User: The target is the bacterial large ribosomal subunit protein bL17: MIKNTGHRKLGKTGSHRRAMLNNMATSIILHEQVETTVAKAKEVRRVVDNLVTLAKNGQNLQVKDTLKDKVAYKKLFEVLASRYEKRPGGFTRIYRAGKRPGDNAEVAIIKLVD
The starting antibody Fv is: VH: QVQLQESGPGLVKPSETLSLTCTVSGGSISDDKYDWGWIRQPPGKGLEWIGSIDGDGTTFYNPSLKSRVTISVDTSKNQFSLKMNSMTAADTAVYYCARERPVVISIPKITISAWPIYWGQGTLVTVSS VL: QSALTQPPSVSGAPGQRVAISCTGSSANIEAGPLIHWYQQLPRTAPKLLIYGSGKRPSGVPDRFSGSQSGTSASLVITGLQPEDEADYFCQSYHNKRDVHVFGTGTKVTVL

Folding the sequences together gives this model.
Amino acid sequence: MIKNTGHRKLGKTGSHRRAMLNNMATSIILHEQVETTVAKAKEVRRVVDNLVTLAKNGQNLQVKDTLKDKVAYKKLFEVLASRYEKRPGGFTRIYRAGKRPGDNAEVAIIKLVD
Amino acid sequence: QVQLQESGPGLVKPSETLSLTCTVSGGSISDDKYDWGWIRQPPGKGLEWIGSIDGDGTTFYNPSLKSRVTISVDTSKNQFSLKMNSMTAADTAVYYCARERPVVISIPKITISAWPIYWGQGTLVTVSS
Amino acid sequence: QSALTQPPSVSGAPGQRVAISCTGSSANIEAGPLIHWYQQLPRTAPKLLIYGSGKRPSGVPDRFSGSQSGTSASLVITGLQPEDEADYFCQSYHNKRDVHVFGTGTKVTVL
């Protein structure tokens, strides 16, 4: 069974979904909040929480596997790792925003915690 | 109808840790529409928010208390808990648990409103030698 | 942290109108646009009275009304009754800091 992500390349639906989630994680790091669906917010929360944990532990190579954007990478290590030094986990919040006109799925806002 | 009930000791010695539990009935603590909060009220004084937790375990705290507060959730017991270290006489208060409703009220400048909807009955905690 | 400012007390005779203000300080300008109100009867927990600036939960009499302009809000009680004698608190959510901010509280006395 092929799972569509709405942006398709011949072959692998899973790699398209991973790329979408990585791009969304990048946006969350850069802008500190993103509008998406509830389902995608829950998935990308895991990606972001893992990236922050890796950065706090100084694991640069593993972060580069996921986070290609140079500005986001720098912010993760230089700003966010310090901000969350004493927080053991749970670096994002998800807020429900209801259904908007034209959307079939419930909209969510995912934010970095302060 | 959701109900919240605080439990824990009413007396804590100075420098010791307060530990309170809120038991939720008539609803699920995992419901991702709600946050779960702790609020306190010193005798004869106003309300002070301590902190909150969502159903996925993400916490946020009052900055003035953050260094000594831990909130946790136990989904198997439908409970959330407060631990507050280094208690002093100034921490004597009625402690309430609450169910909170966060909603997005504005887009594209994302604006959130959040408020306690239902409160527990409260439990008095006295910090005394 | 900063609180929302309320008068410490207001009073009125039965049947009269009283109003309670709730005003944000400069630190609370970023709190969020909506003010909520709670009634706390003596020796009881607070109870949601008005939410979303002016909405009443089921069971709250229509003599309670709320309004808001910017960071200033007002709770009005018309037809004041003896059971309205209580403490009243406003509350807002500070978006930048993700914190709840409560008002200083107002005691309503029914004469």
């Amino acid at each position: 069974m092929i799972k569509n992500t709405g942006h398709r390349k011949l072959g692998k639906t899973g790699s398209h979904r991973r790329a979408m989630l990585n791009n969304m994680a990048t946006s969350i790091i850069l802008h500190e909040q993103v509008e998406t669906t509830v389902a995608k917010a829950k998935e990308v929360r895991r990606v972001v929480d893992n990236l922050v944990t890796l950065a706090k532990n100084g694991q640069n190579l593993q972060v580069k596997d996921t986070l290609k954007d140079k500005v986001a990478y720098k912010k993760l290590f230089e700003v966010l790792a310090s901000r969350y030094e004493k927080r053991p986990g749970g670096f994002t919040r998800i807020y429900r925003a209801g259904k908007r006109p034209g959307d079939n799925a419930e909209v969510a806002i995912i934010k970095l915690v302060d | 109808q959701v109900q919240l009930q605080e439990s824990g000791p009413g007396l804590v010695k100075p420098s010791e840790t307060l530990s309170l539990t809120c038991t939720v009935s008539g609803g699920s603590i995992s419901d991702d529409k709600y946050d779960w909060g702790w609020i306190r009220q010193p005798p004869g004084k106003g309300l002070e928010w301590i902190g909150s937790i969502d159903g996925d375990g993400t916490t946020f705290y009052n900055p003035s208390l953050k260094s000594r507060v831990t909130i946790s959730v136990d989904t198997s017991k439908n409970q959330f808990s407060l631990k507050m270290n280094s208690m002093t006489a100034a921490d004597t208060a009625v402690y309430y648990c609450a169910r909170e409703r966060p909603v997005v009220i504005s887009i594209p400048k994302i604006t959130i409103s959040a408020w306690p909807i239902y409160w527990g009955q409260g439990t008095l905690v006295t910090v005394s030698s | 942290q900063s609180a929302l400012t309320q008068p410490p007390s207001v009073s009125g005779a039965p049947g009269q109108r009283v109003a309670i203000s709730c005003t944000g300080s400069s630190a609370n300008i970023e709190a969020g646009p909506l003010i909520h109100w709670y009634q706390q009867l003596p020796r009881t927990a607070p109870k949601l009275l008005i939410y979303g600036s002016g909405k009443r939960p089921s069971g709250v009499p229509d003599r309670f009304s709320g309004s808001q302009s910017g960071t200033s809000a007002s709770l009005v009680i018309t037809g004041l009754q003896p059971e309205d004698e209580a403490d009243y608190f406003c509350q807002s959510y500070h978006n930048k800091r993700d914190v709840h901010v409560f008002g200083t509280g107002t005691k309503v006395t029914v004469l």
Where do they meet?

Reply: Mainly on the target's strands, where Tyr95, Ala97 and Ile109 form a largely nonpolar patch under CDR-H3. Nearby, antibody aspartates pair with target Arg93, Arg96 and Lys111, and with helical Lys42 and Arg45. Numbering is sequential along each chain. All structures, and all verdicts on whether binding rises, falls or holds, are computed rather than measured.

User: Take leucine in place of heavy-chain Phe60, which rests against target Arg93, and tyrosine in place of heavy-chain Ser106, which has no lasting contact. Does the pair hurt or help?

Reply: It helps predicted binding greatly, and this mutant becomes the running best. Leu60 meets target Val113, Tyr106 hydrogen-bonds to target Glu35, and several other contacts shift. Tyrosine's longer reach may matter, but neither substitution can be credited alone.

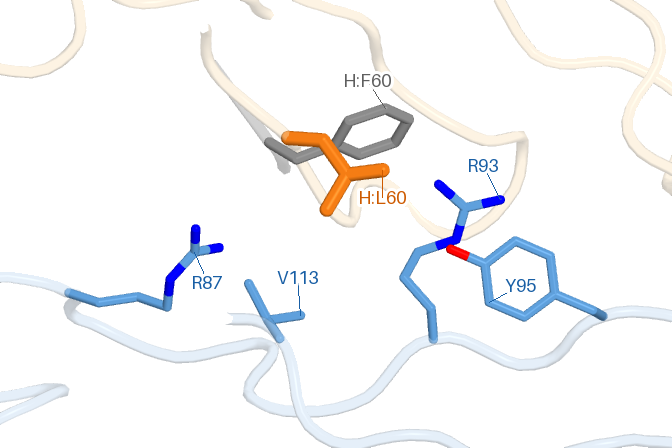
Leucine (orange) in place of heavy-chain Phe60 (gray), with target Arg93 and Val113 (blue). Dashes in these pictures mark polar contacts in a single prediction; the text goes by what most predictions agree on, which may be fewer bonds.

User: Heavy-chain Thr58 now lies against target Arg93. Does isoleucine in its place hurt binding?

Reply: No, it is predicted to help, and it is carried forward. Ile58 touches target Gly90 as well as Arg93, and its backbone hydrogen-bonds to that arginine. A larger nonpolar group probably fits better against arginine's hydrocarbon stem.

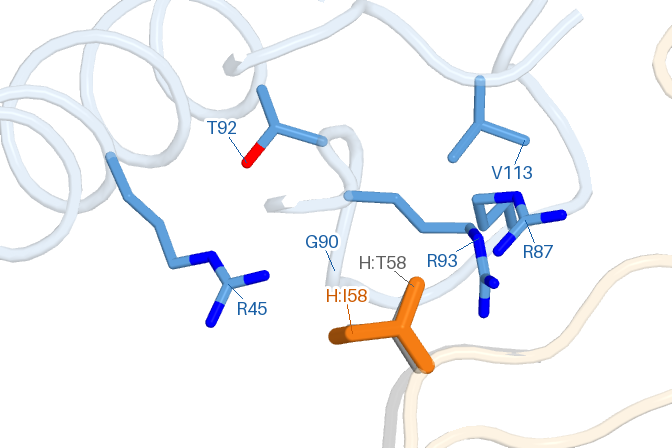
Isoleucine in place of heavy-chain Thr58, with target Gly90, Thr92 and Arg93.

User: Characterise the effect of glutamine in place of heavy-chain Ile58, which covers target Gly90 and Arg93.

Reply: Unfavourable: predicted binding suffers, so isoleucine stays. Glutamine still touches target Arg93 but loses the Gly90 contact and the backbone hydrogen bond. This spot seems to prefer a branched, nonpolar side chain.

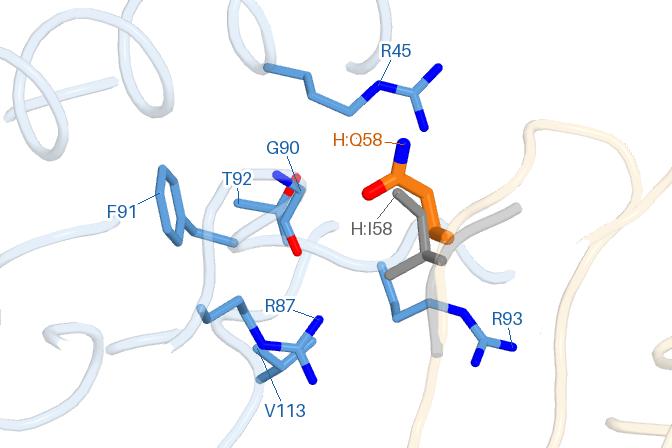
Glutamine in place of heavy-chain Ile58, with target Gly90 and Arg93.

User: Light-chain Asn95 hydrogen-bonds through its backbone to target Lys111. Does serine in its place make the antibody bind better?

Reply: Yes, computed binding goes up, and serine joins the running best. It makes the same backbone bond, so the contacts do not explain the gain.

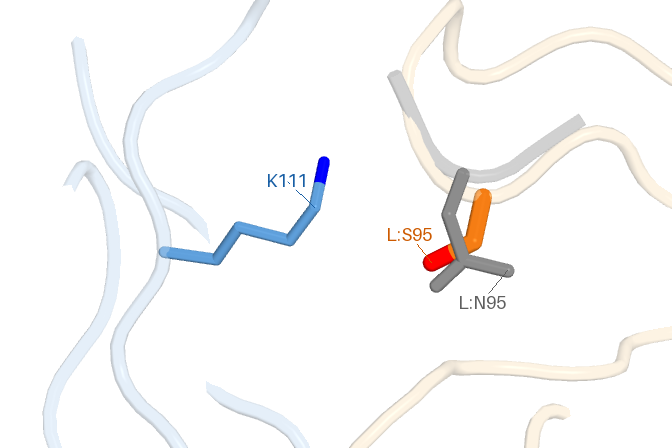
Serine in place of light-chain Asn95, with target Lys111.

User: Heavy-chain Val104 sits on target Tyr95, Ala97 and Ile109. In your view, does glutamate in its place make the antibody stick better?

Reply: No, it makes predicted binding far worse, and valine stays. The mutant cannot be placed reliably on the target, so its contacts are unknown. Burying a charge against this nonpolar patch is probably costly.

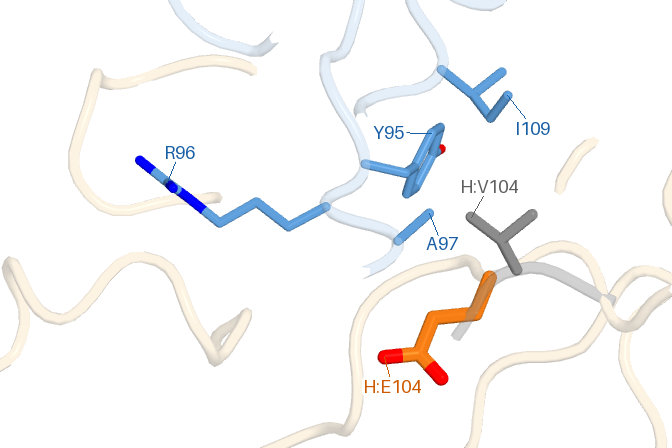
Glutamate in place of heavy-chain Val104, overlaid on the earlier design's pose, with target Tyr95, Ala97 and Ile109.

User: Take leucine in place of heavy-chain Val104, on that same patch, with tyrosine in place of heavy-chain Asp32, which salt-bridges to target Arg96. Would they tighten or loosen the grip?

Reply: Loosen it sharply, by prediction, so neither is kept. Leucine touches the same residues as valine, while tyrosine lies against target Arg96 without the salt bridge. CDR-H3 also loses hydrogen bonds to target Gln33 and Glu35. The missing charge, the extra bulk or both could be responsible.

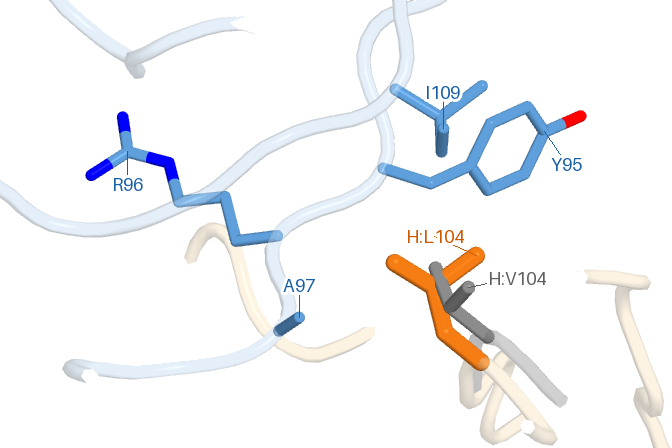
Leucine in place of heavy-chain Val104, with target Tyr95, Ala97 and Ile109.

User: Heavy-chain Asp54 lies against target Arg93 and pairs with its charge. Say whether isoleucine in its place hurts or helps.

Reply: It hurts modelled binding, and aspartate stays. Isoleucine still touches target Arg93 but cannot form the salt bridge, and heavy-chain Ile58 and Leu60 also lose interactions with that residue. The aspartate may hold the arginine in position for its neighbours.

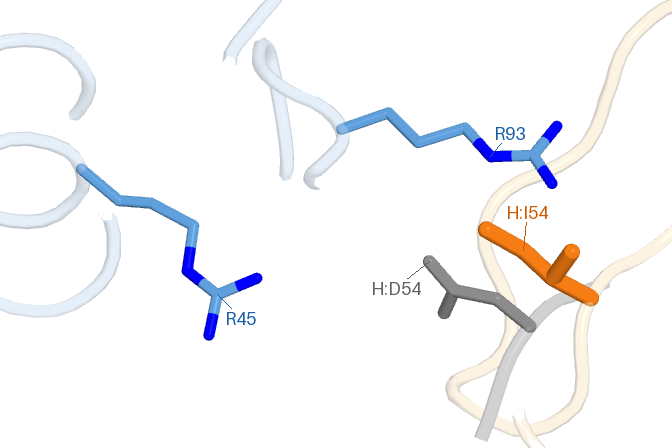
Isoleucine in place of heavy-chain Asp54, with target Arg45 and Arg93.

User: Heavy-chain Asp56 forms a salt bridge with target Arg45. Does tyrosine in its place hurt binding?

Reply: Yes, it is predicted to hurt badly, and the running best stands. The ring lies against target Lys42 and Arg45, but that contact apparently cannot replace a charge pair on this basic surface.

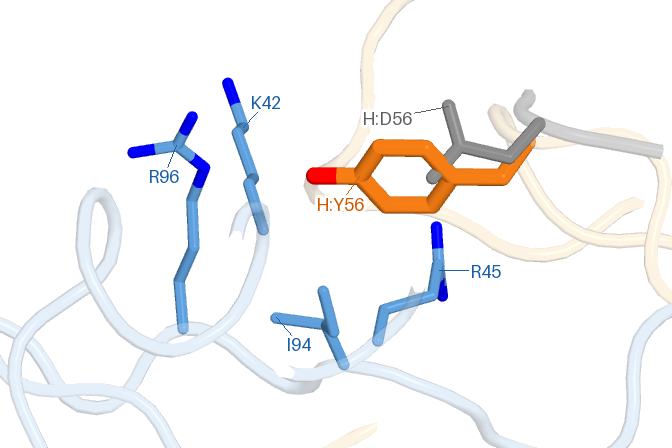
Tyrosine in place of heavy-chain Asp56, with target Lys42 and Arg45.

User: Characterise serine in place of heavy-chain Asp32, the charge partner of target Arg96, together with lysine in place of light-chain Ser95, whose backbone bonds to target Lys111.

Reply: Unfavourable: computed binding suffers, and both are dropped. Ser32 makes a hydrogen bond to target Arg96 instead of a salt bridge. The new lysine keeps the backbone bond and reaches target Gln33, while other hydrogen bonds rearrange. Both substitutions make the antibody more positive, which may suit a basic site poorly, but their effects cannot be separated.

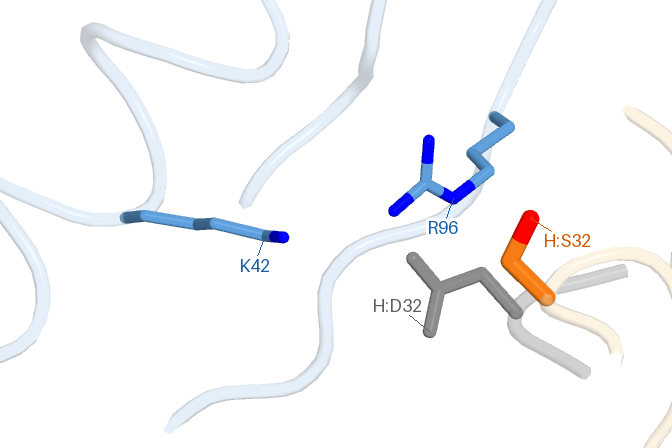
Serine in place of heavy-chain Asp32, with target Lys42 and Arg96.

User: Does arginine in place of heavy-chain Asp56, the partner of target Arg45, make the antibody bind better?

Reply: No, it is expected to bind worse, so aspartate remains. The arginine hydrogen-bonds to the backbone of target Thr92 but puts a positive charge beside target Arg45. Losing the salt bridge is the likely cost shared with tyrosine, though charge does not explain why tyrosine fares worse.

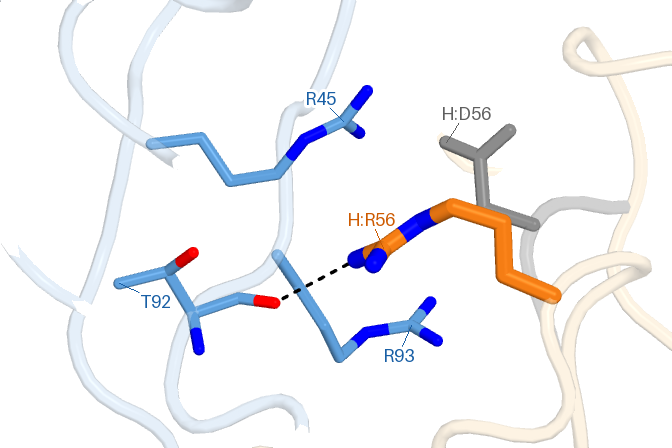
Arginine in place of heavy-chain Asp56, with target Arg45 and Thr92.

User: Heavy-chain Tyr106 touches target Glu35 and Ala97. Light-chain Asp98 pairs with target Lys111 and bonds to the backbone of target Asp114. Would alanine in place of Tyr106, with tyrosine in place of Asp98, make the antibody stick better?

Reply: No, predicted binding is much worse, and neither is kept. Alanine makes no lasting contact. The new tyrosine touches target Tyr95, Lys111 and Asp114 and hydrogen-bonds to the lysine, but the salt bridge is gone. Losses at either position could account for the drop.

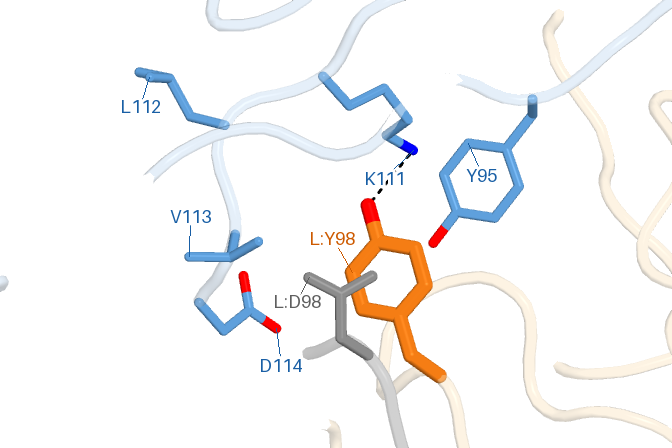
Tyrosine in place of light-chain Asp98, with target Tyr95, Lys111 and Asp114.

User: Take glutamate in place of heavy-chain Asp56, which pairs with target Arg45, and tryptophan in place of heavy-chain Leu60, which touches target Arg93 and Val113. Would the grip tighten or loosen?

Reply: It is predicted to loosen, leaving the running best unchanged. Glutamate preserves the salt bridge, while tryptophan keeps target Arg93 but loses Val113. Heavy-chain Asp54 and Ile58 also lose some contact with target Arg93. Either larger side chain may disturb the fit of CDR-H2.

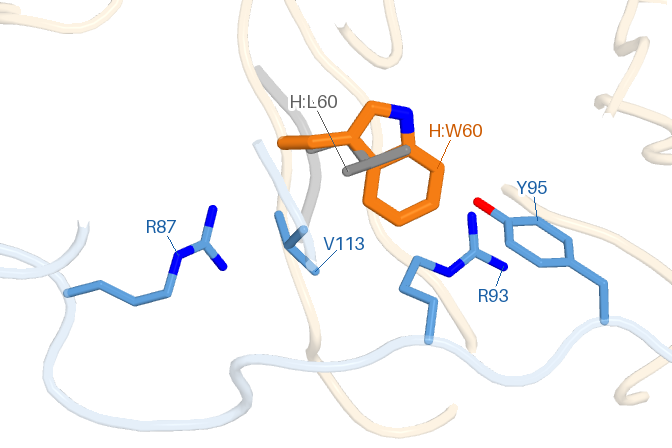
Tryptophan in place of heavy-chain Leu60, with target Arg93 and Val113.

User: Say whether threonine in place of light-chain Asp98, which holds target Lys111 and Asp114, hurts or helps.

Reply: It hurts computed binding, so aspartate stays. Threonine only grazes those residues, forming neither the salt bridge nor the hydrogen bond. As a lone substitution, it suggests that the carboxylate itself contributes.

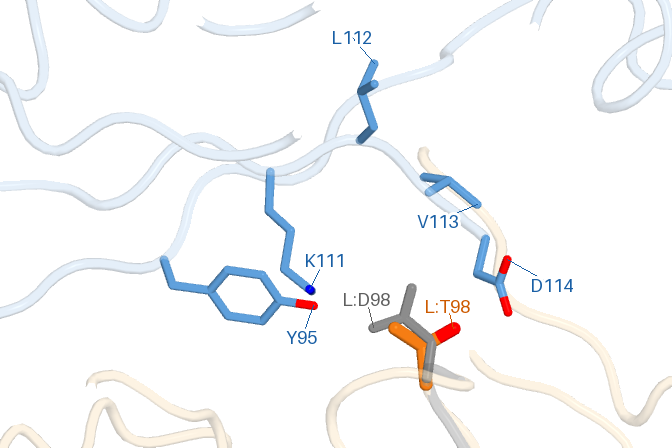
Threonine in place of light-chain Asp98, with target Lys111 and Asp114.

User: Heavy-chain Lys33 has no stable contact, while heavy-chain Ile110 touches target Ile109 and bonds through its backbone to target Gln33. Does tyrosine in place of Lys33, with proline in place of Ile110, hurt binding?

Reply: No, the pair is predicted to help, and this mutant becomes the running best. Tyrosine lies against target Arg96 and Glu106, hydrogen-bonding to the glutamate, and proline keeps isoleucine's contacts. Heavy-chain Leu60 and Tyr106 lose touch with target Val113 and Ala97, respectively. The gain may come from the ring's new contacts, a stiffer loop or both.

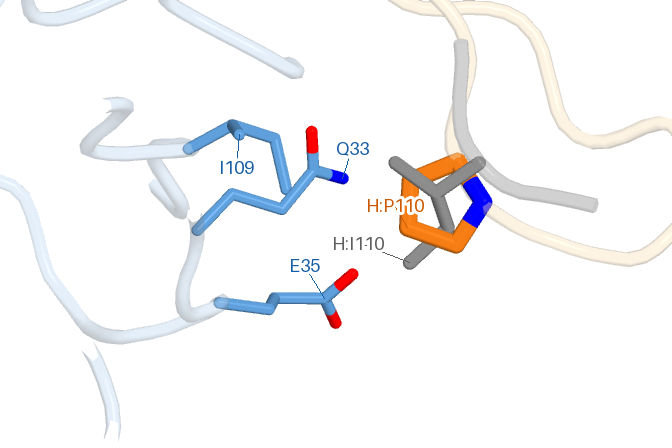
Proline in place of heavy-chain Ile110, with target Gln33, Glu35 and Ile109.

User: Which design is best overall?

Reply: That last mutant, which has a confidently modelled interface and is predicted to bind far better than the start. It carries heavy-chain Tyr33, Ile58, Leu60, Tyr106 and Pro110, plus light-chain Ser95.
Its sequence is: VH: QVQLQESGPGLVKPSETLSLTCTVSGGSISDDYYDWGWIRQPPGKGLEWIGSIDGDGITLYNPSLKSRVTISVDTSKNQFSLKMNSMTAADTAVYYCARERPVVIYIPKPTISAWPIYWGQGTLVTVSS VL: QSALTQPPSVSGAPGQRVAISCTGSSANIEAGPLIHWYQQLPRTAPKLLIYGSGKRPSGVPDRFSGSQSGTSASLVITGLQPEDEADYFCQSYHSKRDVHVFGTGTKVTVL

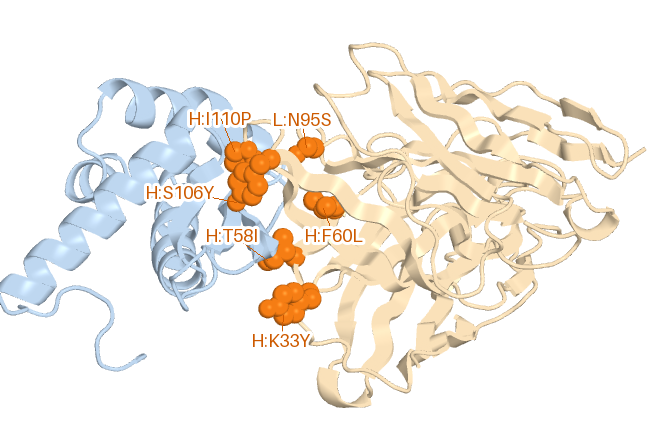
The final complex, with the target pale blue, the antibody pale orange and the side chains that differ from the start as orange spheres.

User: What does this target want from a binder?

Reply: The predictions favour acidic side chains around a nonpolar centre. Aspartates at heavy-chain 54 and 56 and light-chain 98 pair with target Arg93, Arg45 and Lys111, and lone substitutions support each. Heavy-chain Asp32 and Asp35 add further salt bridges, though their individual worth is not isolated.

For packing, they favour compact valine at heavy-chain 104, on target Tyr95, Ala97 and Ile109, and isoleucine at heavy-chain 58, beside target Gly90 and Arg93. Tyrosines at heavy-chain 33 and 106 reach target glutamates and are favoured in combination with heavy-chain Pro110 and Leu60, respectively. Serine is preferred at light-chain 95, for unclear reasons.

They argue against putting a charge on the nonpolar patch, trading the aspartates for neutral or positive residues, and enlarging heavy-chain 56 and 60 together.